# A nanobody on the helical face of a Bacillus cereus SLH domain protein

The surface covered by this nanobody was a largely nonpolar helical face, with a loop alongside it and charged residues at its rim. It belongs to an SLH domain-containing protein from Bacillus cereus, and the sequence used may be just one domain of that protein. All structures and binding effects here were computed, and would need experiments to confirm them.

Target sequence: MGDEHGNFRPKATLTRTEMAQVLTNAFDLQAKGSHTFNDVSANSWAKNAISAIQTNGITAGIGDNKFGPSMKVKREQYAQFLYKAILHDMEQGQQ

Starting nanobody (VHH): QVQLVESGGGLVQPGGSLRLSCAASGFTIGDAIMNWYRQVPGQGLEWVTSIFLDGDTLYADSVKGRFTVSRDNPKSTVSLQMNSLKPEDTGVYYCMALDFSRPVSYHWGQGTQVTVSS

Predicted complex (target, then binder):
């Protein structure tokens, strides 16, 4: 089984897609359905991660049913992403 | 064995300064997004700042211009310089790592108390 990103080691500010994949992997998030964003390609390598963070309540996107997959993570979005992932993890008894 | 240990907290008067330190062991901080959070009395956990792998930084609006995050990869430390402190900055400050080493994981420190007395 290969890596989902190979040997991905981001050196710069992450895109929103990269953050979704990192959080999905770090917190072992499981998608509860498909995402509803209209700006994510059906062939996106991170389709499952984007579905996982949306359906677990980690993000509602950036408005207008958009996720912003190539956008850099803004301060408020990073804080919301990580905070929601932490709360999800606490609900599962992991700390 | 991963460990994050915060230090440098204490009692300071409004307008004062403190420098927090976070000593990391068991992983490479250059492969992590390093973060500061704070637990403010009567409120939930609040994100304060992050420093990314390439040195880019992000700050919460409430601390922008007053706080500066930095890191020293050879020494495995992250610092938070806090200037112009206010009573509302009172809280327990936690260092947190989103660690991109395999497997991707996260690590929390034990926290250090900062008290800004009015």
């Amino acid at each position: 089984m290969g890596d989902e990103h190979g040997n991905f080691r981001p050196k710069a500010t992450l895109t929103r897609t990269e953050m979704a994949q990192v959080l999905t992997n770090a917190f072992d998030l499981q998608a509860k359905g498909s995402h509803t964003f209209n700006d994510v390609s059906a062939n996106s390598w991170a389709k499952n991660a984007i579905s996982a963070i949306q359906t677990n309540g980690i993000t509602a996107g950036i408005g207008d049913n958009k996720f912003g997959p190539s956008m850099k993570v803004k301060r408020e979005q990073y804080a919301q992403f990580l905070y929601k992932a932490i709360l999800h993890d606490m609900e599962q008894g992991q700390q | 064995q991963v460990q994050l240990v915060e230090s440098g907290g204490g009692l300071v008067q409004p307008g004062g300064s403190l420098r927090l330190s976070c000593a990391a062991s068991g992983f490479t901080i250059g492969d992590a997004i390093m973060n500061w959070y704070r637990q403010v009395p009567g409120q939930g956990l609040e994100w304060v700042t992050s420093i990314f792998l390439d040195g880019d930084t992000l700050y919460a609006d409430s601390v922008k211009g007053r706080f500066t995050v930095s890191r020293d990869n050879p020494k495995s430390t992250v610092s938070l310089q806090m200037n112009s402190l206010k009573p509302e900055d009172t809280g327990v400050y936690y260092c947190m790592a989103l660690d991109f080493s395999r497997p991707v994981s996260y690590h929390w420190g034990q926290g250090t108390q900062v008290t800004v007395s009015s």

Numbering runs sequentially along each chain and follows no antibody scheme. In the starting model, the binder's Ile33, Ser50 and Phe52 gathered around the target's Tyr78. Framework residues Tyr37, Trp47 and Trp108 covered the target's Ala79, Leu82 and Ile86, while CDR3 reached across to its Val22, Ala26 and Phe27. At each step a script made one or two mutations in the template, meaning the best design up to that point, and the variant was compared with it.

## CDR3 and the flank of CDR2

Step 1 was V104A, in CDR3, where the binder's valine rested on the target's Ala26. Checked in silico, it looked like a wash, and the template stayed. Alanine still reached Ala26, which suggests that this contact did not need the valine's two extra methyl groups.

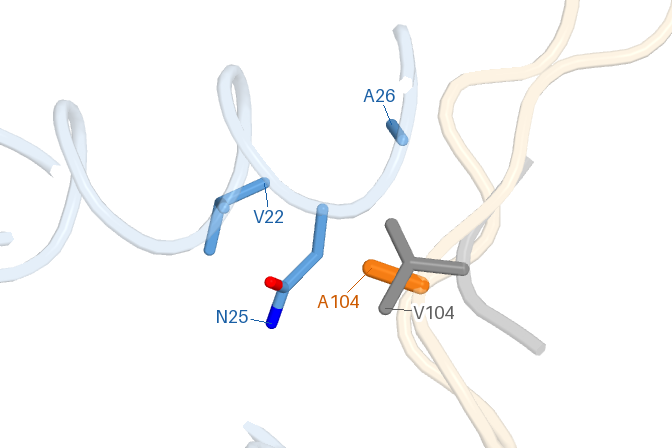
V104A near the target's Val22, Asn25 and Ala26, with the old side chain in gray, the new one in orange and target residues in blue. Throughout, dashed lines are the polar contacts of just the one model drawn; the text counts only contacts that most of the models share.

Step 2 combined Y59I/S101P. The binder's Tyr59 only grazed the target's Arg75, and Ser101 had no consistent partner. Binding-wise, the variant was predicted to be severely impaired, with no reliable placement on the target, and it was dropped. Such sparse contacts do not explain the loss. Proline may have distorted CDR3, or Tyr59 may have supported the nanobody's own fold, but the two effects could not be separated.

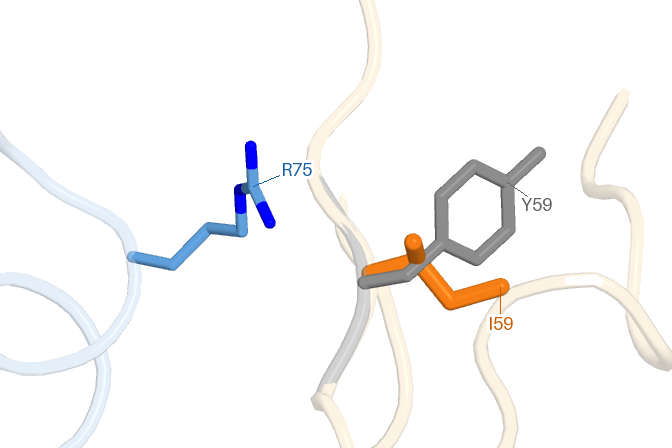
Y59I near the target's Arg75, with the variant laid onto the template's pose.

Step 3, Y106L, replaced a CDR3 tyrosine that lay against the target's Phe27 and hydrogen-bonded to its Asp89. The modelled binder came out about as sticky as before, so the template was kept. Leucine held on to Phe27 without the hydrogen bond, and the framework's Leu45 picked up the target's Met90. The bond to Asp89 was apparently dispensable, or else the new packing offset its loss.

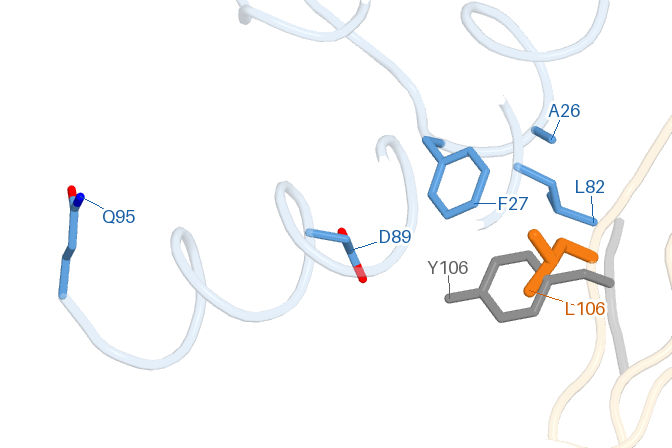
Y106L among the target's Ala26, Phe27, Leu82 and Asp89.

Step 4 tried Y106H on the same tyrosine, with its contacts to the target's Phe27 and Asp89. In the calculation this looked like an upgrade, and it became the template. Histidine packed against Phe27 and, like leucine, made no hydrogen bond to Asp89. A compact, polar ring may suit a spot between an aromatic and an acidic residue, though the contacts alone did not account for the gain.

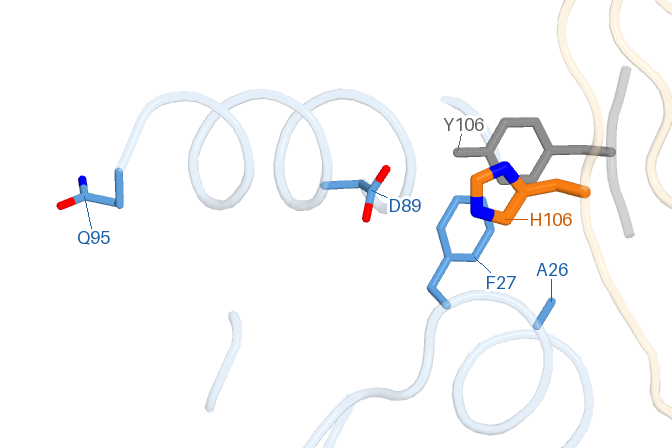
Y106H beside the target's Ala26, Phe27 and Asp89.

Step 5 paired D56S/F100Q. In the template, the binder's Asp56 formed a salt bridge with the target's Arg75, and Phe100 sat against the target's Phe8 and Val22. Predicted binding improved, and both mutations were carried forward. Ser56 only brushed Arg75, while Gln100 hydrogen-bonded to the target's Tyr78. The binder's Trp47 also gained the target's Tyr83, and Leu98 gained its Leu82. In this model the salt bridge to Arg75 came from the binder's Asp54. The nanobody may have settled more snugly onto the helices, but neither mutation could be credited alone.

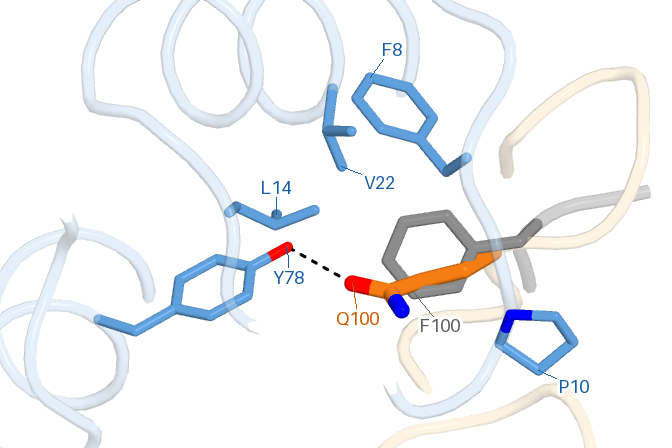
F100Q with the target's Phe8, Pro10, Val22 and Tyr78.

## CDR2 between the target's Lys11 and Arg75

Step 6 made L53V/D54Q at the tip of CDR2. The binder's Leu53 leaned on the target's Pro10 and Lys11, and Asp54 was paired with its Arg75. The mutations rendered the binder far less sticky in the prediction, and were discarded. No convincing complex emerged. Glutamine lacks the charge for a salt bridge, which is a plausible cause, although the branched valine could also have disturbed the loop.

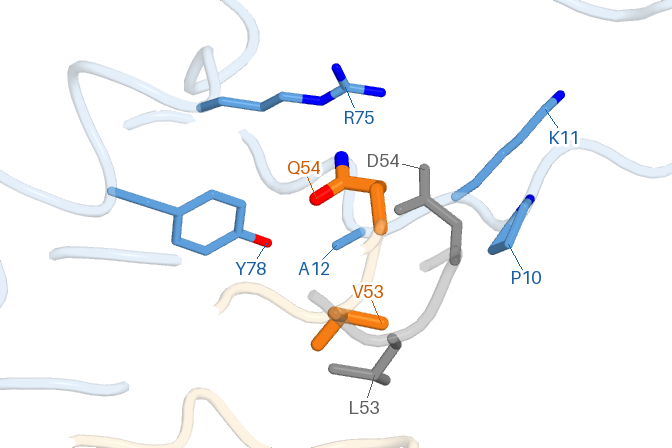
L53V/D54Q with the target's Pro10, Lys11, Ala12, Arg75 and Tyr78.

Step 7, L53M/L58M, exchanged two binder leucines, the first touching the target's Pro10 and Lys11 and the second its Arg75 and Glu76. In silico this was a major downgrade, with no dependable pose, and the template stood. Methionine is similarly nonpolar but longer and more flexible, so shape may have mattered at one or both sites.

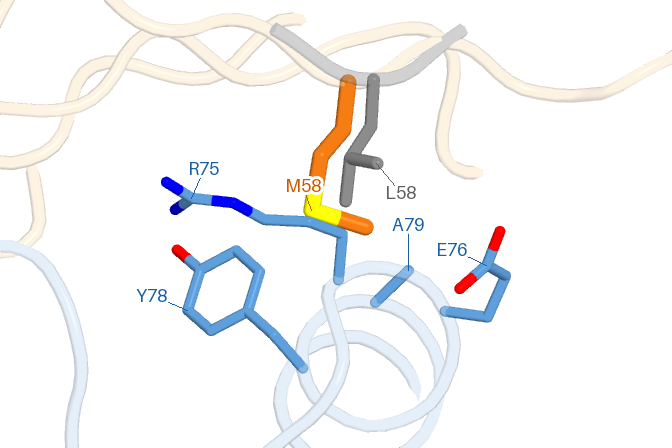
L58M near the target's Arg75, Glu76, Tyr78 and Ala79.

Step 8 was D54G alone, removing the binder side chain that bridged to the target's Arg75. Computed binding was badly impaired, and the variant was set aside. Gly54 made no lasting contact with the target. This single mutation pointed to Asp54 as an anchor, probably through its charge, though glycine may also have loosened the turn.

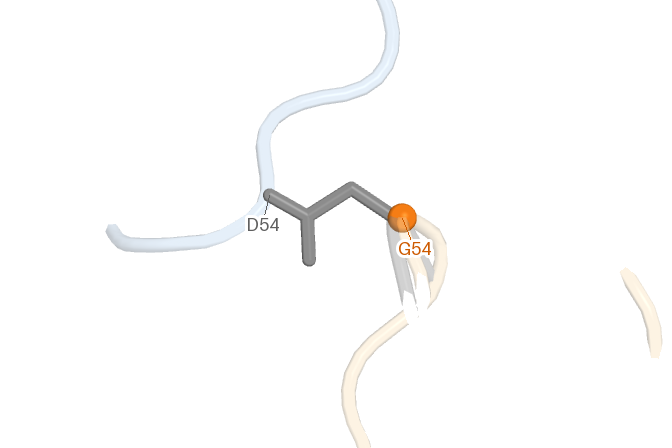
D54G with the template binder laid onto the variant's pose, and no target residue near enough to be drawn.

## Around the target's Tyr78 and Ala26

Step 9, I33T, changed a CDR1 isoleucine that packed against the target's Tyr78. The binder was predicted to be less sticky, and isoleucine was retained. Threonine still touched Tyr78 and even added a hydrogen bond to it, but the binder's Val104 lost its contact with the target's Asn25. The new bond probably did not repay the loss of nonpolar surface and the cost of stripping water from a hydroxyl.

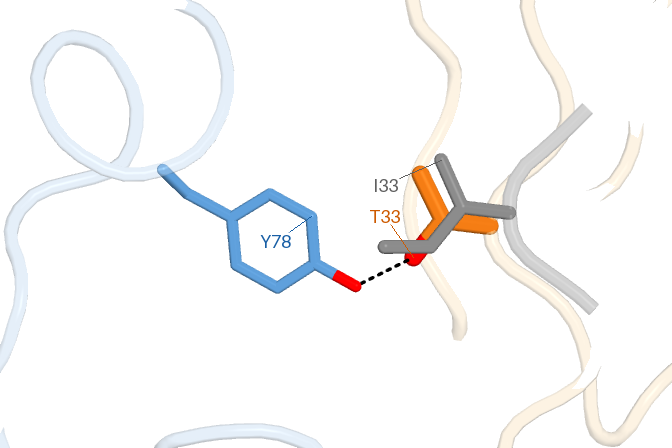
I33T against the target's Tyr78.

Step 10 brought F52Y/V104F. The binder's Phe52 lay against the target's Arg75 and Tyr78, and Val104 against its Asn25 and Ala26. The calculation showed a steep downgrade, and the pair went no further. The variant could not be placed with confidence. Both mutations added bulk, so crowding was a reasonable guess, either from a ring where alanine had earlier sufficed or from the extra hydroxyl at position 52.

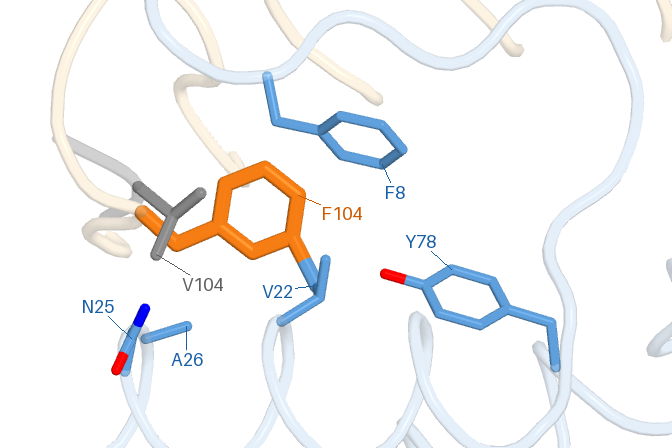
V104F among the target's Phe8, Val22, Asn25, Ala26 and Tyr78.

Step 11 joined D54Q/S105A. The binder's Asp54 held the salt bridge to the target's Arg75, whereas Ser105 made only glancing contact with its Ala26. Modelled binding was greatly impaired, no settled pose appeared, and the template remained. A share for S105A could not be excluded, but the lost charge was the likelier cause, given what glycine alone had done at position 54.

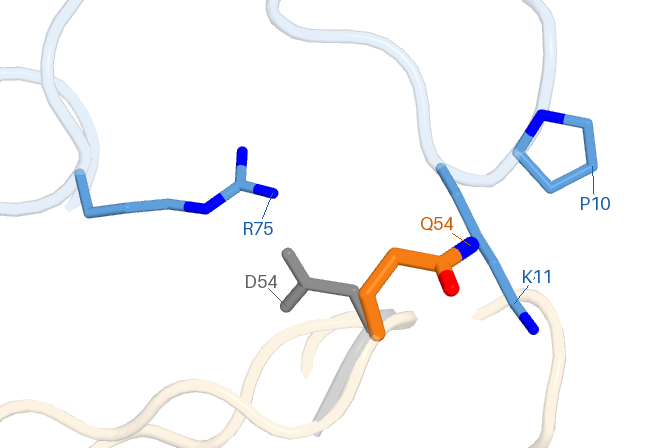
D54Q near the target's Pro10, Lys11 and Arg75, with the variant laid onto the template's pose.

## The rim of the interface

Step 12, H106D, replaced the binder histidine that rested on the target's Phe27. This left the binder much less sticky in the prediction, with no trustworthy pose, and it was rejected. Aspartate offers little surface to an aromatic ring, and its charge may have been repelled by the target's nearby Asp89.

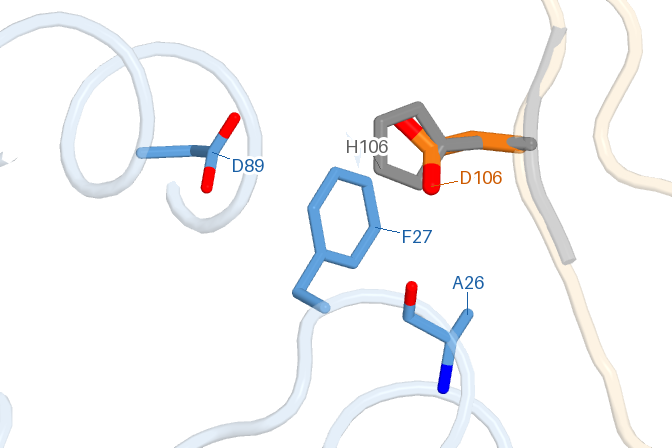
H106D near the target's Ala26, Phe27 and Asp89, with the variant laid onto the template's pose.

Step 13 was R102K. This CDR3 arginine hydrogen-bonded to the backbone of the target's Gly6 and to Asn7, and also packed against Asn7. Checked computationally, it made little difference, and arginine stayed. Lysine kept none of those contacts steadily. They lay near the start of the target chain, which may be mobile and exposed enough for such bonds to be worth little.

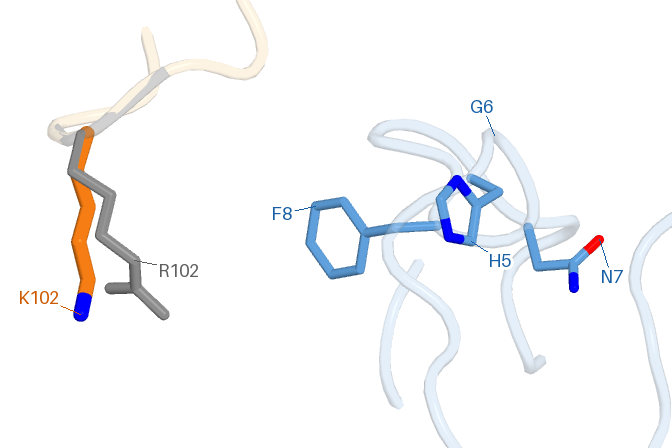
R102K beside the target's His5, Gly6, Asn7 and Phe8.

Step 14, S56Q, lengthened a binder serine that only skimmed the target's Arg75. Predicted binding was essentially unchanged, as was the template. Glutamine did pack against Arg75, but that small gain may have been cancelled by the cost of ordering a flexible side chain.

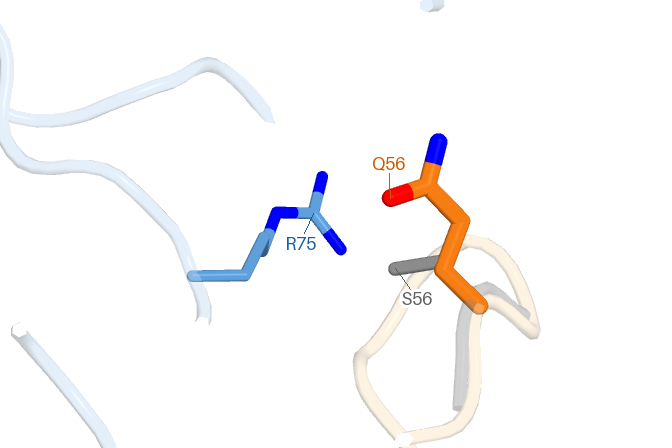
S56Q next to the target's Arg75.

## CDR2 and CDR3 across the helical face

Step 15 made F52E, where the binder's phenyl ring met the target's Arg75 and Tyr78. The variant was computed to be far less sticky and was not kept. It had no well-defined pose. Although glutamate could in principle pair with Arg75, it removed the ring from Tyr78 and put a charge in a probably sheltered spot. Nonpolar packing seemed to matter more here than another acid.

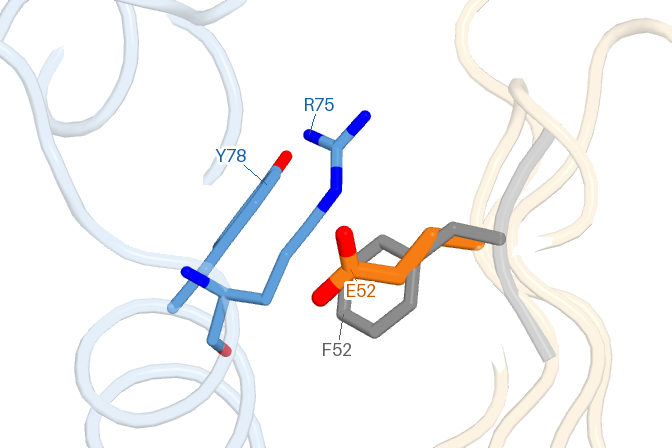
F52E near the target's Arg75 and Tyr78, with the variant laid onto the template's pose.

Step 16 combined L53D/L98P. The binder's Leu53 touched the target's Pro10 and Lys11, and Leu98 lay on its Tyr78 and Leu82. In silico the pair looked like a large downgrade, without a credible pose, and both leucines stayed. Proline at 98 would shrink a central hydrophobic contact and could bend the base of CDR3, but the aspartate may have contributed too.

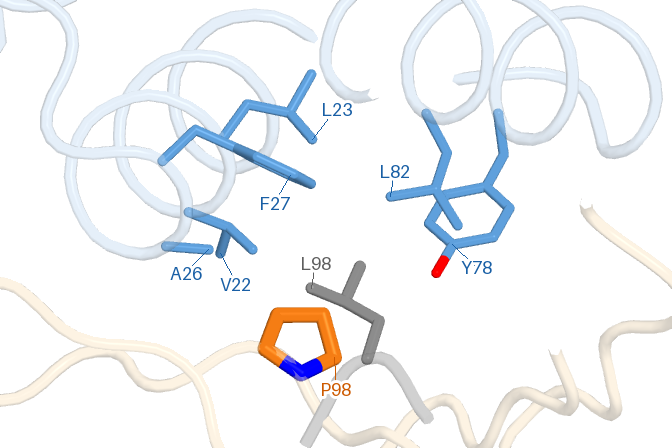
L98P among the target's Val22, Ala26, Phe27, Tyr78 and Leu82.

Step 17, H106Y, put the original tyrosine back in place of the binder histidine on the target's Phe27. Binding was predicted to be strongly impaired, and histidine was retained. The complex could no longer be modelled with confidence, even though tyrosine had been accommodated in the starting design. The contacts did not explain this. Perhaps the seating adopted after D56S/F100Q left less room for the longer side chain.

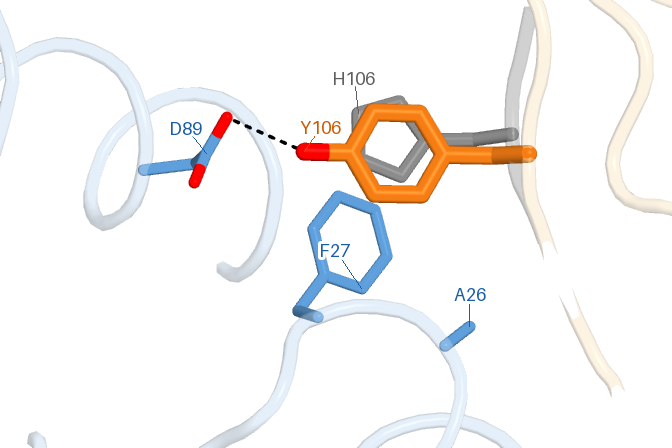
H106Y beside the target's Ala26, Phe27 and Asp89.

Step 18 was L53P, at the CDR2 leucine lying against the target's Pro10 and Lys11. The mutation rendered the modelled binder stickier, and this variant became the template. Proline made only faint contact with Lys11, while the binder's Gln100 added packing against the target's Tyr78. Since direct contact at position 53 shrank, the benefit may have come from stiffening the turn that presents Asp54. The earlier valine, methionine and aspartate would not restrain the backbone that way, though each had come with a second mutation and could not be judged alone.

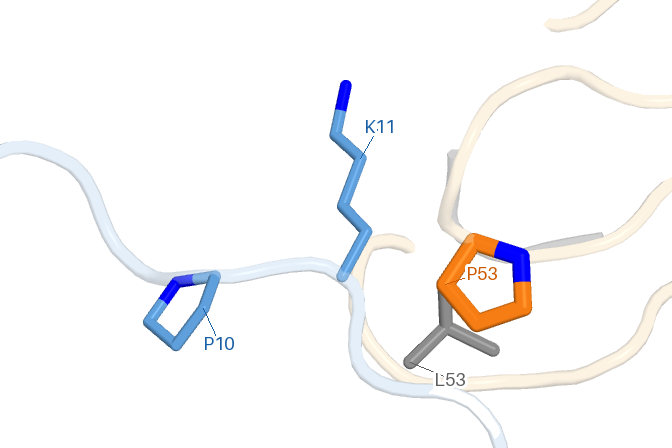
L53P beside the target's Pro10 and Lys11.

Step 19, M96K, changed a methionine at the base of CDR3 that packed on the target's Ile86. The calculation marked it as a downgrade, and methionine stayed. Lysine still reached Ile86. Elsewhere the binder's Asp31 and Pro53 gained contact with the target's Pro10, and Arg102 with its Asn7. Those peripheral additions probably could not offset a charge placed against a hydrophobic patch.

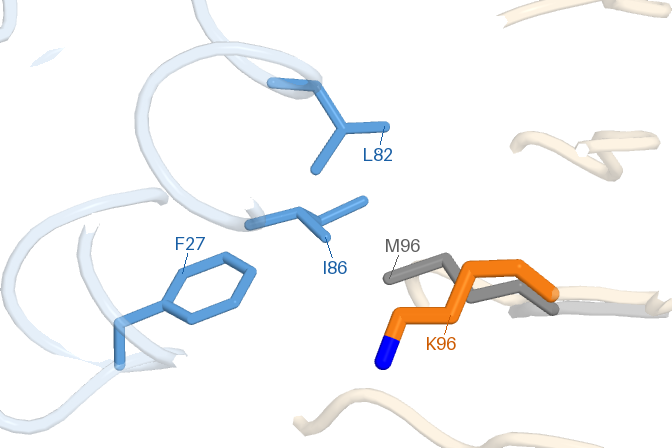
M96K near the target's Phe27, Leu82 and Ile86.

## The whole interface

The best design was the template from step 18, carrying L53P/D56S/F100Q/Y106H. It was predicted to bind far better than the starting nanobody, although confidence in its modelled interface was only moderate.

Final nanobody: QVQLVESGGGLVQPGGSLRLSCAASGFTIGDAIMNWYRQVPGQGLEWVTSIFPDGSTLYADSVKGRFTVSRDNPKSTVSLQMNSLKPEDTGVYYCMALDQSRPVSHHWGQGTQVTVSS

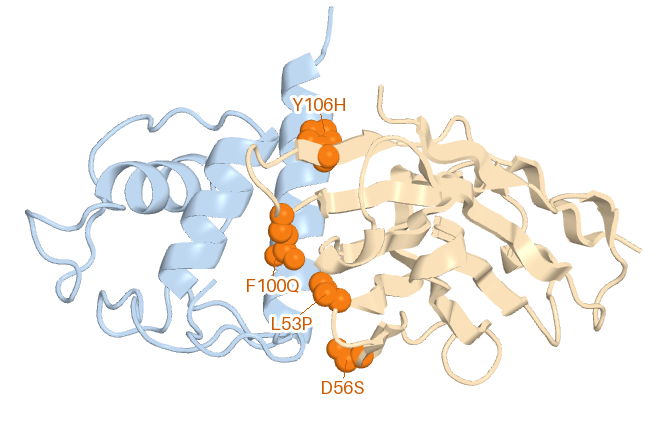
The final complex, with the target in pale blue, the binder in pale orange and the side chains that differ from the start as orange spheres.

## What the target wants from a binder

The predictions favored nonpolar cover for the helical face. The target's Tyr78 was the hub, met by the binder's Ile33, Phe52 and Leu98, with Gln100 adding both packing and a hydrogen bond. Next to it, the target's Ala79, Leu82, Tyr83, Ile86 and Met90 were covered by Met96, Leu98 and the framework's Tyr37, Leu45, Trp47 and Trp108. Those framework contacts were seen in the models but never tested by mutation.

At the target's Arg75, the models favored an aspartate at binder position 54, preceded by proline and flanked by the packing of Phe52 and Leu58. Position 56 accepted either glutamine or serine, which hydrogen-bonded to Arg75 in the final model. On the other side, histidine at binder position 106 was the preferred partner for the target's Phe27, and a small nonpolar residue at 104 was enough for its Ala26. The hydrogen bonds from the binder's Arg102 appeared optional.

The predictions argued against removing the binder's Asp54, making position 33 polar, putting glutamate at 52, lysine at 96 or aspartate at 106, and restoring Tyr106 once D56S/F100Q was in place. Bulk at 104 and proline at 98 or 101 were suspect, but were seen only in double mutants. Extra contacts did not by themselves improve predicted binding, which seemed to depend more on keeping the center nonpolar and the salt bridge to the target's Arg75 intact.